# Antibody variants against an arginine-centred site on a winged helix regulator

An arginine on a helix was the most distinctive residue of this site on the target, a winged helix-turn-helix transcriptional regulator from Chloroflexota. The starting antibody Fv surrounded it with a tyrosine ring, acidic side chains and an arginine of its own. All structures and binding effects described here came from computation, with none measured.

Target sequence: MTALVFDALGHPTRREILTLLRAAPMPVGAIADHFPVSRPAISKHLRILQEAGLVNVCEQGTRNIFSINPSGFLEAKGYLEQFWDQALGSFQNFAEGMSGE

Starting design: VH: EVQLVQSGAEVKKPGSSVKVSCKASGYTFTYYYMHWVRQAPGQGLEWIGEISGDSGKTNYNQKFKDRATLTVDKSTSTAYMELSSLRSEDTAVYYCARDTDDPWRLNQLYIWGQGTLVTVSS VL: DIQMTQSPSSVSASVGDRVTITCKASQGIDDDLAWYQQKPGKSPKLLIYAVGNLASGVPSRFSDSGSGTDFTLTISSLQPEDFATYFCQQDYMKERTFGGGTKVEIK

Co-folded model of the target and the binder:
């Protein structure tokens, strides 16, 4: 699960797609309008993002509307925060050891 | 069954225009883009452009932008490609081909028409 | 636009041979590459899309590989029905482009 999220975030196009979807839900055509790349190329990225749990798709009439899935980001956030908290704890211990108390 | 049936062969003079039709059946026309591709005799494939069956939005190969016009008629599920200011080098077989707007792209990306020979000669 | 350079332009091969065709893009196209087969007098037929995805009904002897700029189509054991012209096509950019084609002929 965590590996899928980080793999999905590893591509600059997918990160830009997420930035667009943070502002508003939109169909693939509207997303593709912000890029020089084709709709098939964008659709492939959207599938990767959806499989990683970072976007949702909702059928609306004849279109699929894509949106951010906020809960999909919580796993990656938690992983990074645990690493960061551990690093901060080690830094505090080192700093306290250097001061002699 | 998904089918794309194109209009018949045409013989044109230089400087004139041609309009090729592509009648779609077996699917919901407004869900997909239609592409146009040509092939000169003995040559490779050249992408002309694409058009949305729903909105009529187009993207063109820059080479054809000033001479090609893609249109659709949703009521007849028909796509059209018009090429103006014809030259002898425009002699080619012109194909329509269907794209998919399905985000998952599970199978064939393109279903092709049978082709329409356009011959441009003096 | 993105130029697609295909090689060789032709290959003579016998039934059962392994045939390899290469396709190079003038800039990175990720894995947004498709392969088509065309027999004389027929429309092109999609073989493989988005690298590694065989179209419906395409035999497993067809495979491809690559990413970025360098791509390869392989026919592992050539059959009589495989004598045709093969084209690569990038669909990464809105303006799609095709390679020049590779004719596979009987030796």
């Amino acid at each position: 699960m965590t590996a899928l999220v980080f793999d999905a975030l590893g591509h600059p196009t997918r990160r830009e797609i997420l930035t667009l979807l943070r502002a508003a839900p939109m169909p693939v055509g509207a997303i593709a309008d912000h890029f020089p790349v084709s709709r098939p190329a964008i659709s492939k990225h959207l599938r990767i993002l959806q499989e990683a749990g970072l976007v949702n798709v909702c059928e609306q009439g004849t279109r699929n509307i894509f949106s951010i899935n906020p809960s999909g980001f919580l796993e990656a956030k938690g992983y990074l925060e645990q690493f960061w908290d551990q690093a901060l704890g080690s830094f505090q211990n080192f700093a306290e050891g250097m001061s002699g108390e | 069954e998904v089918q794309l049936v194109q209009s018949g062969a045409e013989v044109k003079k230089p400087g004139s225009s041609v309009k090729v039709s592509c009648k779609a059946s077996g699917y919901t026309f407004t869900y997909y883009y239609m592409h146009w591709v040509r092939q000169a005799p003995g040559q490779g494939l050249e992408w002309i452009g694409e058009i949305s069956g729903d909105s009529g939005k187009t993207n063109y190969n820059q080479k054809f932008k000033d001479r090609a016009t893609l249109t659709v008629d949703k009521s007849t599920s028909t796509a059209y490609m018009e090429l103006s200011s014809l030259r002898s080098e425009d002699t080619a077989v012109y194909y329509c081909a269907r794209d998919t707007d399905d985000p998952w792209r599970l199978n064939q990306l393109y279903i092709w028409g049978q082709g329409t020979l356009v011959t441009v000669s003096s | 636009d993105i130029q697609m350079t295909q090689s060789p332009s032709s290959v003579s091969a016998s039934v059962g041979d392994r045939v390899t065709i290469t396709c190079k893009a003038s800039q990175g196209i990720d894995d947004d590459l498709a392969w088509y087969q065309q027999k004389p007098g027929k429309s092109p037929k999609l073989l493989i899309y988005a690298v590694g995805n065989l179209a419906s009904g395409v035999p497993s002897r067809f495979s491809d590989s690559g990413s970025g700029t360098d791509f390869t189509l392989t026919i592992s054991s050539l059959q009589p029905e495989d004598f045709a012209t093969y084209f690569c096509q990038q669909d990464y950019m809105k303006e799609r482009t095709f390679g020049g084609g590779t004719k596979v002929e009987i030796k």

Numbering runs sequentially along each chain. Binder residues are marked VH or VL, and unmarked residues, such as the central Arg39, belong to the target. Each variant was built on and compared with the best design so far, called the reference.

## VL methionine 93 to phenylalanine

VL Met93, in CDR-L3, rested against Pro36 in a target loop. Carrying phenylalanine, the binder probably bound no differently from the reference, which was retained. The ring only grazed Pro36, Val37 and Ser38, suggesting that its extra bulk found little use.

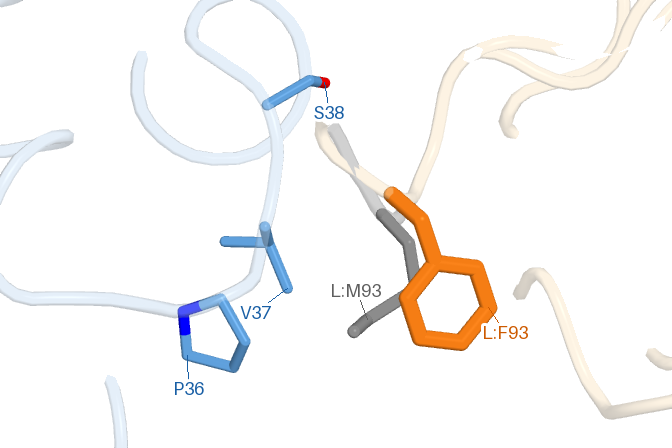
VL methionine 93 to phenylalanine, with the old side chain gray, the new one orange, and target Pro36, Val37 and Ser38 blue. These views use one predicted model apiece and draw its polar contacts as dashes; some don't hold up in repeat predictions, and the text doesn't count them.

## VL arginine 96 to glycine

VL Arg96 lay close to the like-charged Arg39. In the model, glycine appeared to leave the binder worse at binding, and it was not kept. No reliable pose emerged, so the contacts could not explain why removing an apparent repulsion hurt. Glycine may have made CDR-L3 too flexible.

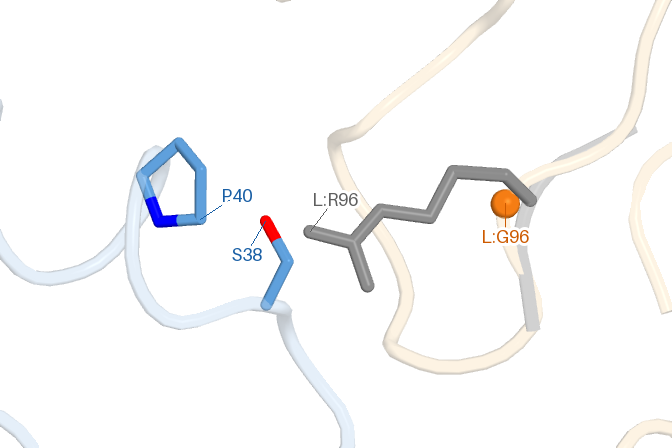
VL arginine 96 to glycine, with target Ser38 and Pro40.

## VH aspartate 101 to tryptophan and VL lysine 94 to tyrosine

VH Asp101 touched Val28, while VL Lys94 hydrogen-bonded to the backbone of Ala32 and Phe35 and paired its own backbone with that of Pro36. With both replacements, recognition was predicted to deteriorate sharply. The discarded variant could not be placed with confidence, and neither replacement could be blamed alone.

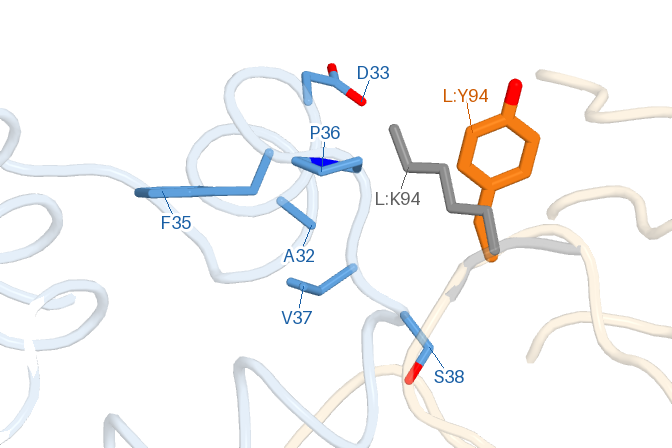
VL lysine 94 to tyrosine, with target Ala32, Phe35, Pro36 and their neighbours.

## VH tyrosine 33 to glutamate and VL aspartate 32 to glutamate

VH Tyr33 lay against Arg39, and VL Asp32 touched Ala41 and formed a salt bridge with Lys44. Together, the glutamates made predicted binding much weaker and were dropped. There was no dependable pose to inspect. Both charges suited their basic neighbours, so the lost ring or the lengthened VL side chain may have been responsible.

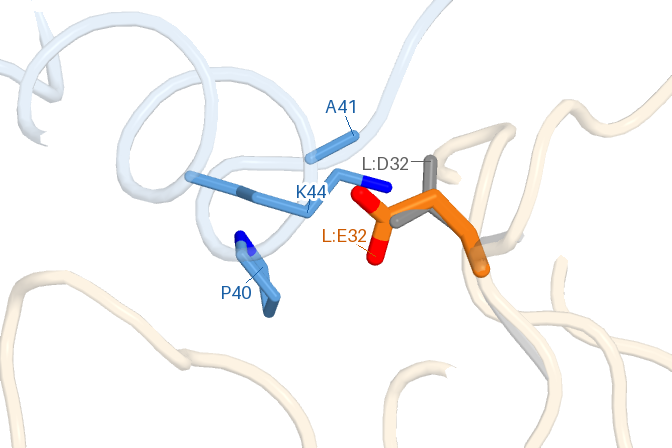
VL aspartate 32 to glutamate, overlaid on the earlier design's pose, with target Pro40, Ala41 and Lys44.

## VH tyrosine 33 to arginine

Here the ring beside Arg39 was replaced on its own. The arginine variant was a weaker predicted binder than the reference and was set aside. Its placement was uncertain, but it plausibly lost aromatic packing while bringing positive charges together.

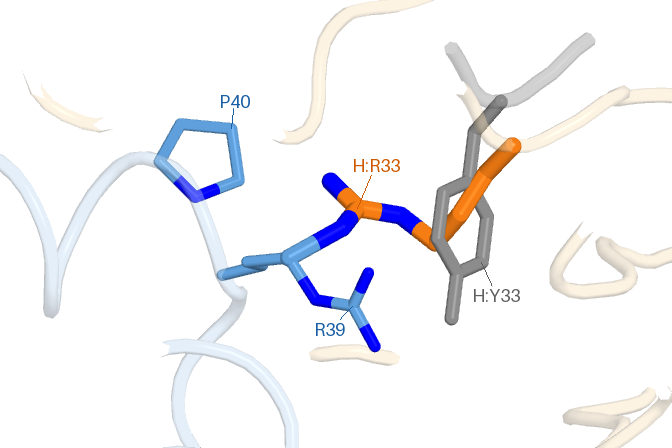
VH tyrosine 33 to arginine, with target Arg39 and Pro40.

## VH aspartate 99 to phenylalanine

VH Asp99, in CDR-H3, formed a salt bridge with Arg39. With phenylalanine there, the binder was expected to bind about as well as the reference, which stood.

The ring found no stable partner, and the bridge from VH Asp54 to Arg63 also disappeared. However, VH Trp104 gained contact with Phe66, and VL Lys94 with Val37, perhaps offsetting the losses.

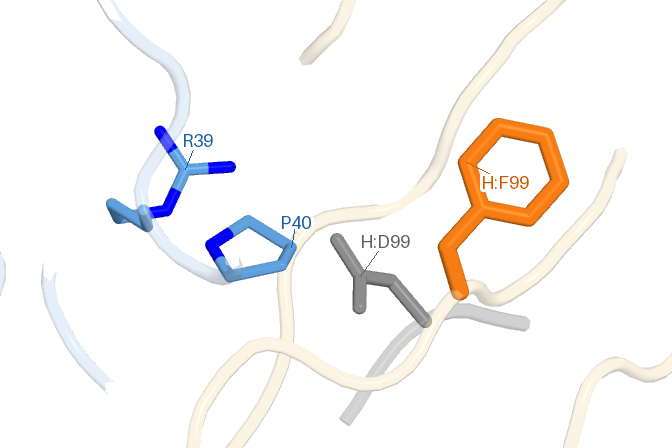
VH aspartate 99 to phenylalanine, with target Arg39 and Pro40.

## VL methionine 93 to histidine

The methionine against Pro36 was next exchanged for a polar ring. Histidine appeared to leave modelled binding no better or worse, so methionine stayed. Like phenylalanine, it merely brushed Pro36, Val37 and Ser38, suggesting that this side chain contributed little.

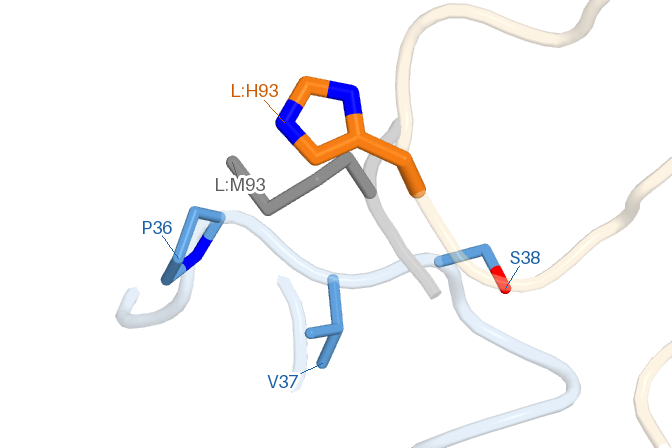
VL methionine 93 to histidine, with target Pro36, Val37 and Ser38.

## VH glutamate 50 to tyrosine

VH Glu50 reached from CDR-H2 to form a salt bridge with Arg39. With tyrosine, predicted recognition deteriorated greatly, and the reference was unchanged. No trustworthy pose was obtained. Lost charge pairing or crowding by the ring could have explained why this acid was harder to replace than VH Asp99.

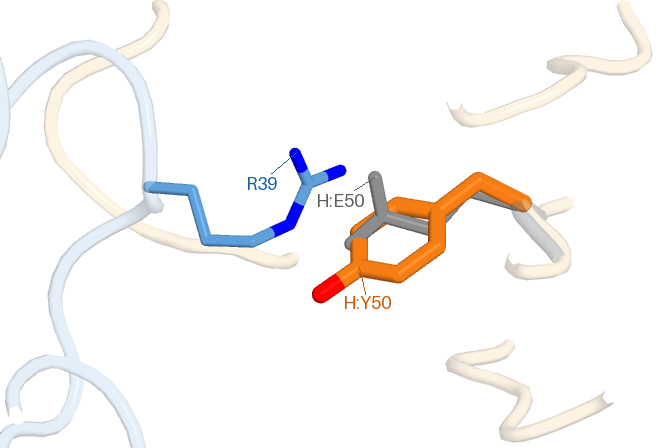
VH glutamate 50 to tyrosine, overlaid on the earlier design's pose, with target Arg39.

## VH tyrosine 31 to lysine

VH Tyr31, in CDR-H1, leaned on Thr62 in a target loop. Lysine made computed binding stronger, and this variant became the reference.

The lysine kept the Thr62 contact, VH Thr28 joined it there, and VH Trp104 reached Phe66. A flexible side chain may have let the binder settle more closely. Its charge might also have suited nearby Glu59, although no salt bridge appeared.

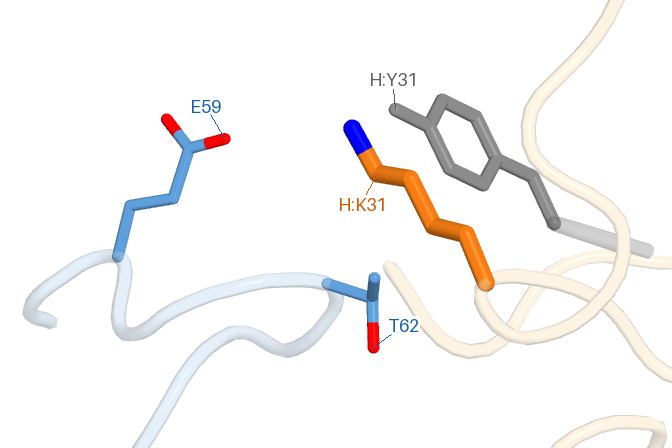
VH tyrosine 31 to lysine, with target Glu59 and Thr62.

## VL aspartate 91 to asparagine

VL Asp91 made a backbone hydrogen bond to Ser38. The asparagine variant was about equal to the reference in predicted binding and was not adopted. The bond survived, as backbone bonds often do when a side chain changes, while VH Trp104 lost contact with Phe66.

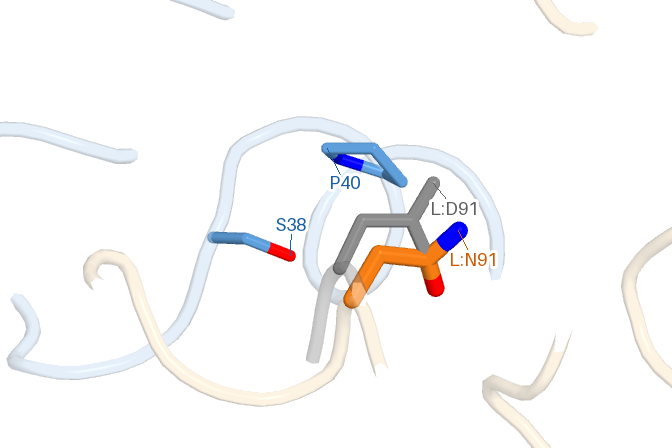
VL aspartate 91 to asparagine, with target Ser38 and Pro40.

## VH proline 103 to tyrosine and VL aspartate 30 to glutamate

VH Pro103, in CDR-H3, sat against Ser43 and Phe66, while VL Asp30, in CDR-L1, scarcely reached Lys44. Carrying both replacements, the binder was predicted to be stronger, and it became the reference.

VH Tyr103 spread across Arg47 on the helix and Val57 and Phe66 on the strands. VL Glu30 formed a salt bridge with Lys44 and a hydrogen bond with His11. Elsewhere, VL Lys94 traded packing against Pro36 for a bond to the Val37 backbone, VH Asp54 lost its bridge to Arg63, and VH Trp104 left Val57. Both the broader ring and the longer acid plausibly helped, but their contributions were not separated.

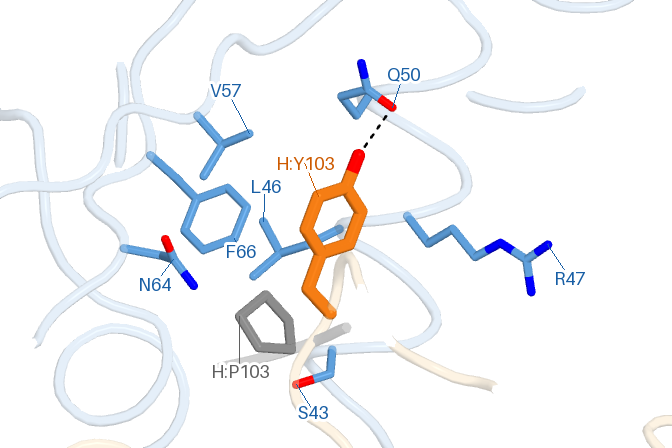
VH proline 103 to tyrosine, with target residues including Ser43, Arg47, Val57 and Phe66.

## VH tyrosine 103 to proline and VL lysine 94 to aspartate

VH Tyr103 covered Arg47, Val57 and Phe66, and VL Lys94 bonded to the backbone of Ala32, Phe35, Pro36 and Val37. In the model, this pair appeared to leave the binder far worse at binding, and it was rejected.

No convincing pose remained. Proline gave up the aromatic surface, and aspartate could not donate hydrogen bonds to backbone carbonyls as lysine could. Either or both may have mattered.

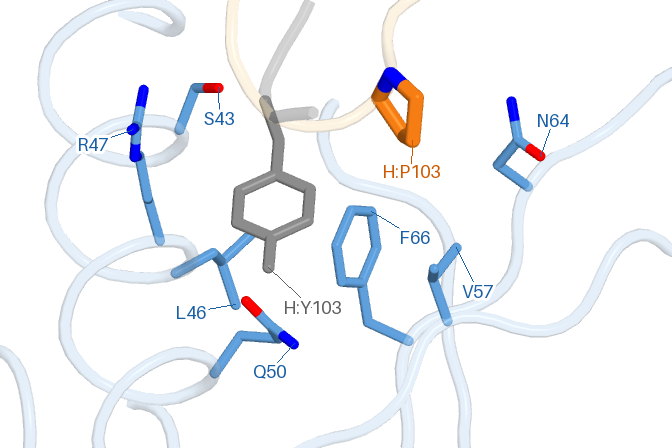
VH tyrosine 103 to proline, with target residues including Arg47, Val57 and Phe66.

## VL aspartate 91 to asparagine, in a different background

VL Asp91 still made its backbone bond to Ser38, but the reference now contained VH Tyr103 and VL Glu30. With asparagine, recognition was predicted to improve, and the replacement was carried forward.

VL Asn91 kept the bond and also pressed against Pro40. VH Trp104 gained a backbone hydrogen bond to Arg47, and VH Asn107 bonded to Ser43. Since the same replacement had earlier been neutral, its value apparently depended on the surrounding loops.

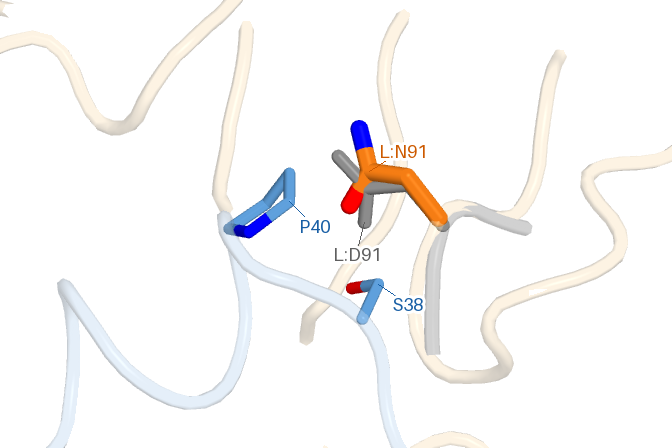
VL aspartate 91 to asparagine, with target Ser38 and Pro40.

## VH tyrosine 33 to asparagine

VH Tyr33 still lay against Arg39. Asparagine made modelled binding much weaker, so tyrosine stayed.

The amide hydrogen-bonded to Arg39, but VH Glu50 lost its salt bridge there. VL Asn91 also left Pro40, and VL Tyr92 lost a backbone bond to Ser38. The ring may have held the flat guanidinium group of Arg39 in position for its other partners.

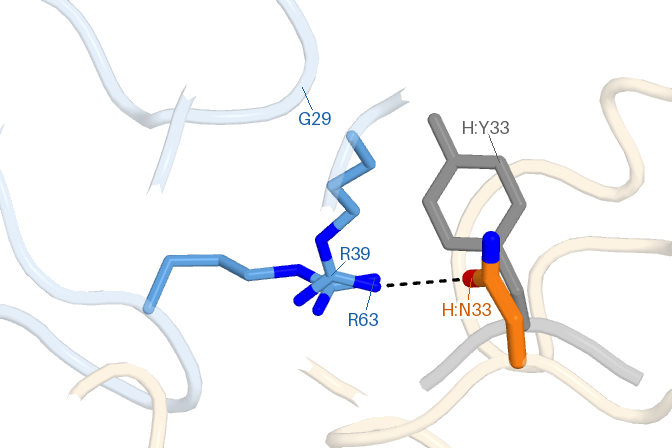
VH tyrosine 33 to asparagine, with target Gly29, Arg39 and Arg63.

## VH tyrosine 33 to alanine

The same side chain beside Arg39 was trimmed to a methyl group. The alanine variant was a far weaker predicted binder than the reference and was discarded.

Alanine hardly reached Arg39, and both VH Glu50 and VH Asp99 lost their bridges to it. VH Tyr103 lost a hydrogen bond to Gln50, although VL Lys94 gained packing against Val37. This again suggested that the ring organised the site.

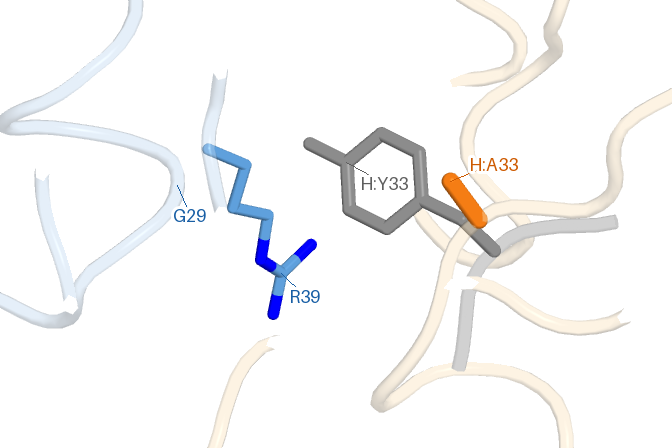
VH tyrosine 33 to alanine, with target Gly29 and Arg39.

## VH asparagine 107 to leucine and VL lysine 94 to glutamine

VH Asn107 touched Pro40 and bonded to Ser43, while VL Lys94 held the target backbone around Pro36. Carrying both replacements, the binder was expected to bind much like the reference, which was retained.

VH Leu107 nestled against Arg39, Pro40 and Ser43, whereas VL Gln94 only skimmed Val37 and Ser38. VH Asp102 gained contacts with Val28, Ser43 and Asn64, and VH Tyr103 left Phe66. Gains in CDR-H3 may have balanced the loss of the lysine's bonds.

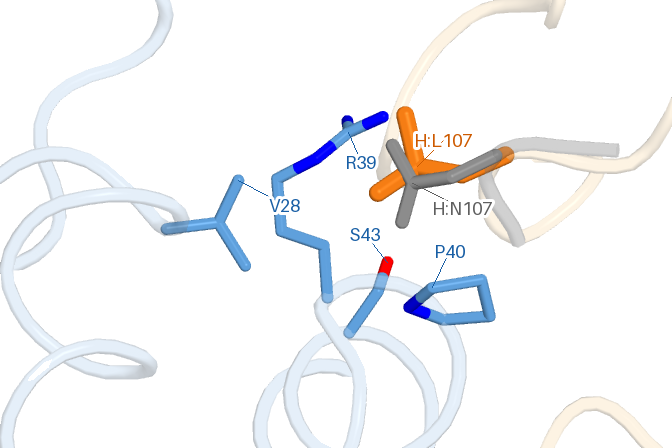
VH asparagine 107 to leucine, with target Val28, Arg39, Pro40 and Ser43.

## The resulting design and the target's preferences

The best design combined VH tyrosine 31 to lysine, VH proline 103 to tyrosine, VL aspartate 30 to glutamate and VL aspartate 91 to asparagine. It was predicted to bind far better than the start, with moderate confidence in its modelled interface.

Final design: VH: EVQLVQSGAEVKKPGSSVKVSCKASGYTFTKYYMHWVRQAPGQGLEWIGEISGDSGKTNYNQKFKDRATLTVDKSTSTAYMELSSLRSEDTAVYYCARDTDDYWRLNQLYIWGQGTLVTVSS VL: DIQMTQSPSSVSASVGDRVTITCKASQGIEDDLAWYQQKPGKSPKLLIYAVGNLASGVPSRFSDSGSGTDFTLTISSLQPEDFATYFCQQNYMKERTFGGGTKVEIK

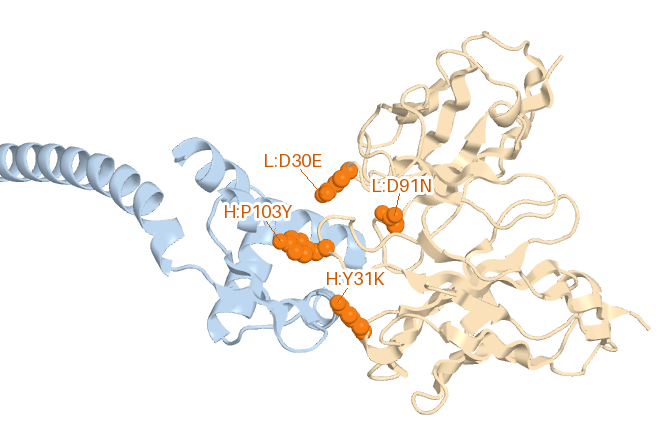
The final complex, with the target pale blue, the binder pale orange and side chains differing from the start as orange spheres.

The predictions favored an aromatic ring at VH 33 and an acid at VH 50 to hold Arg39. Around that core, they favored lysine at VH 31 beside Thr62, and the combination of tyrosine at VH 103 over Arg47, Val57 and Phe66 with glutamate at VL 30, which joined VL Asp31 and VL Asp32 around Lys44. Neutral asparagine at VL 91 helped only once that combination was present. Lysine at VL 94 suited the target's exposed backbone, though its contribution was never isolated.

VL 93 and VH 99 tolerated the rings tried there. The predictions argued against glycine at VL 96 and against the pairs that put tyrosine or aspartate at VL 94. Above all, they argued against giving up the tyrosine or the glutamate that held Arg39.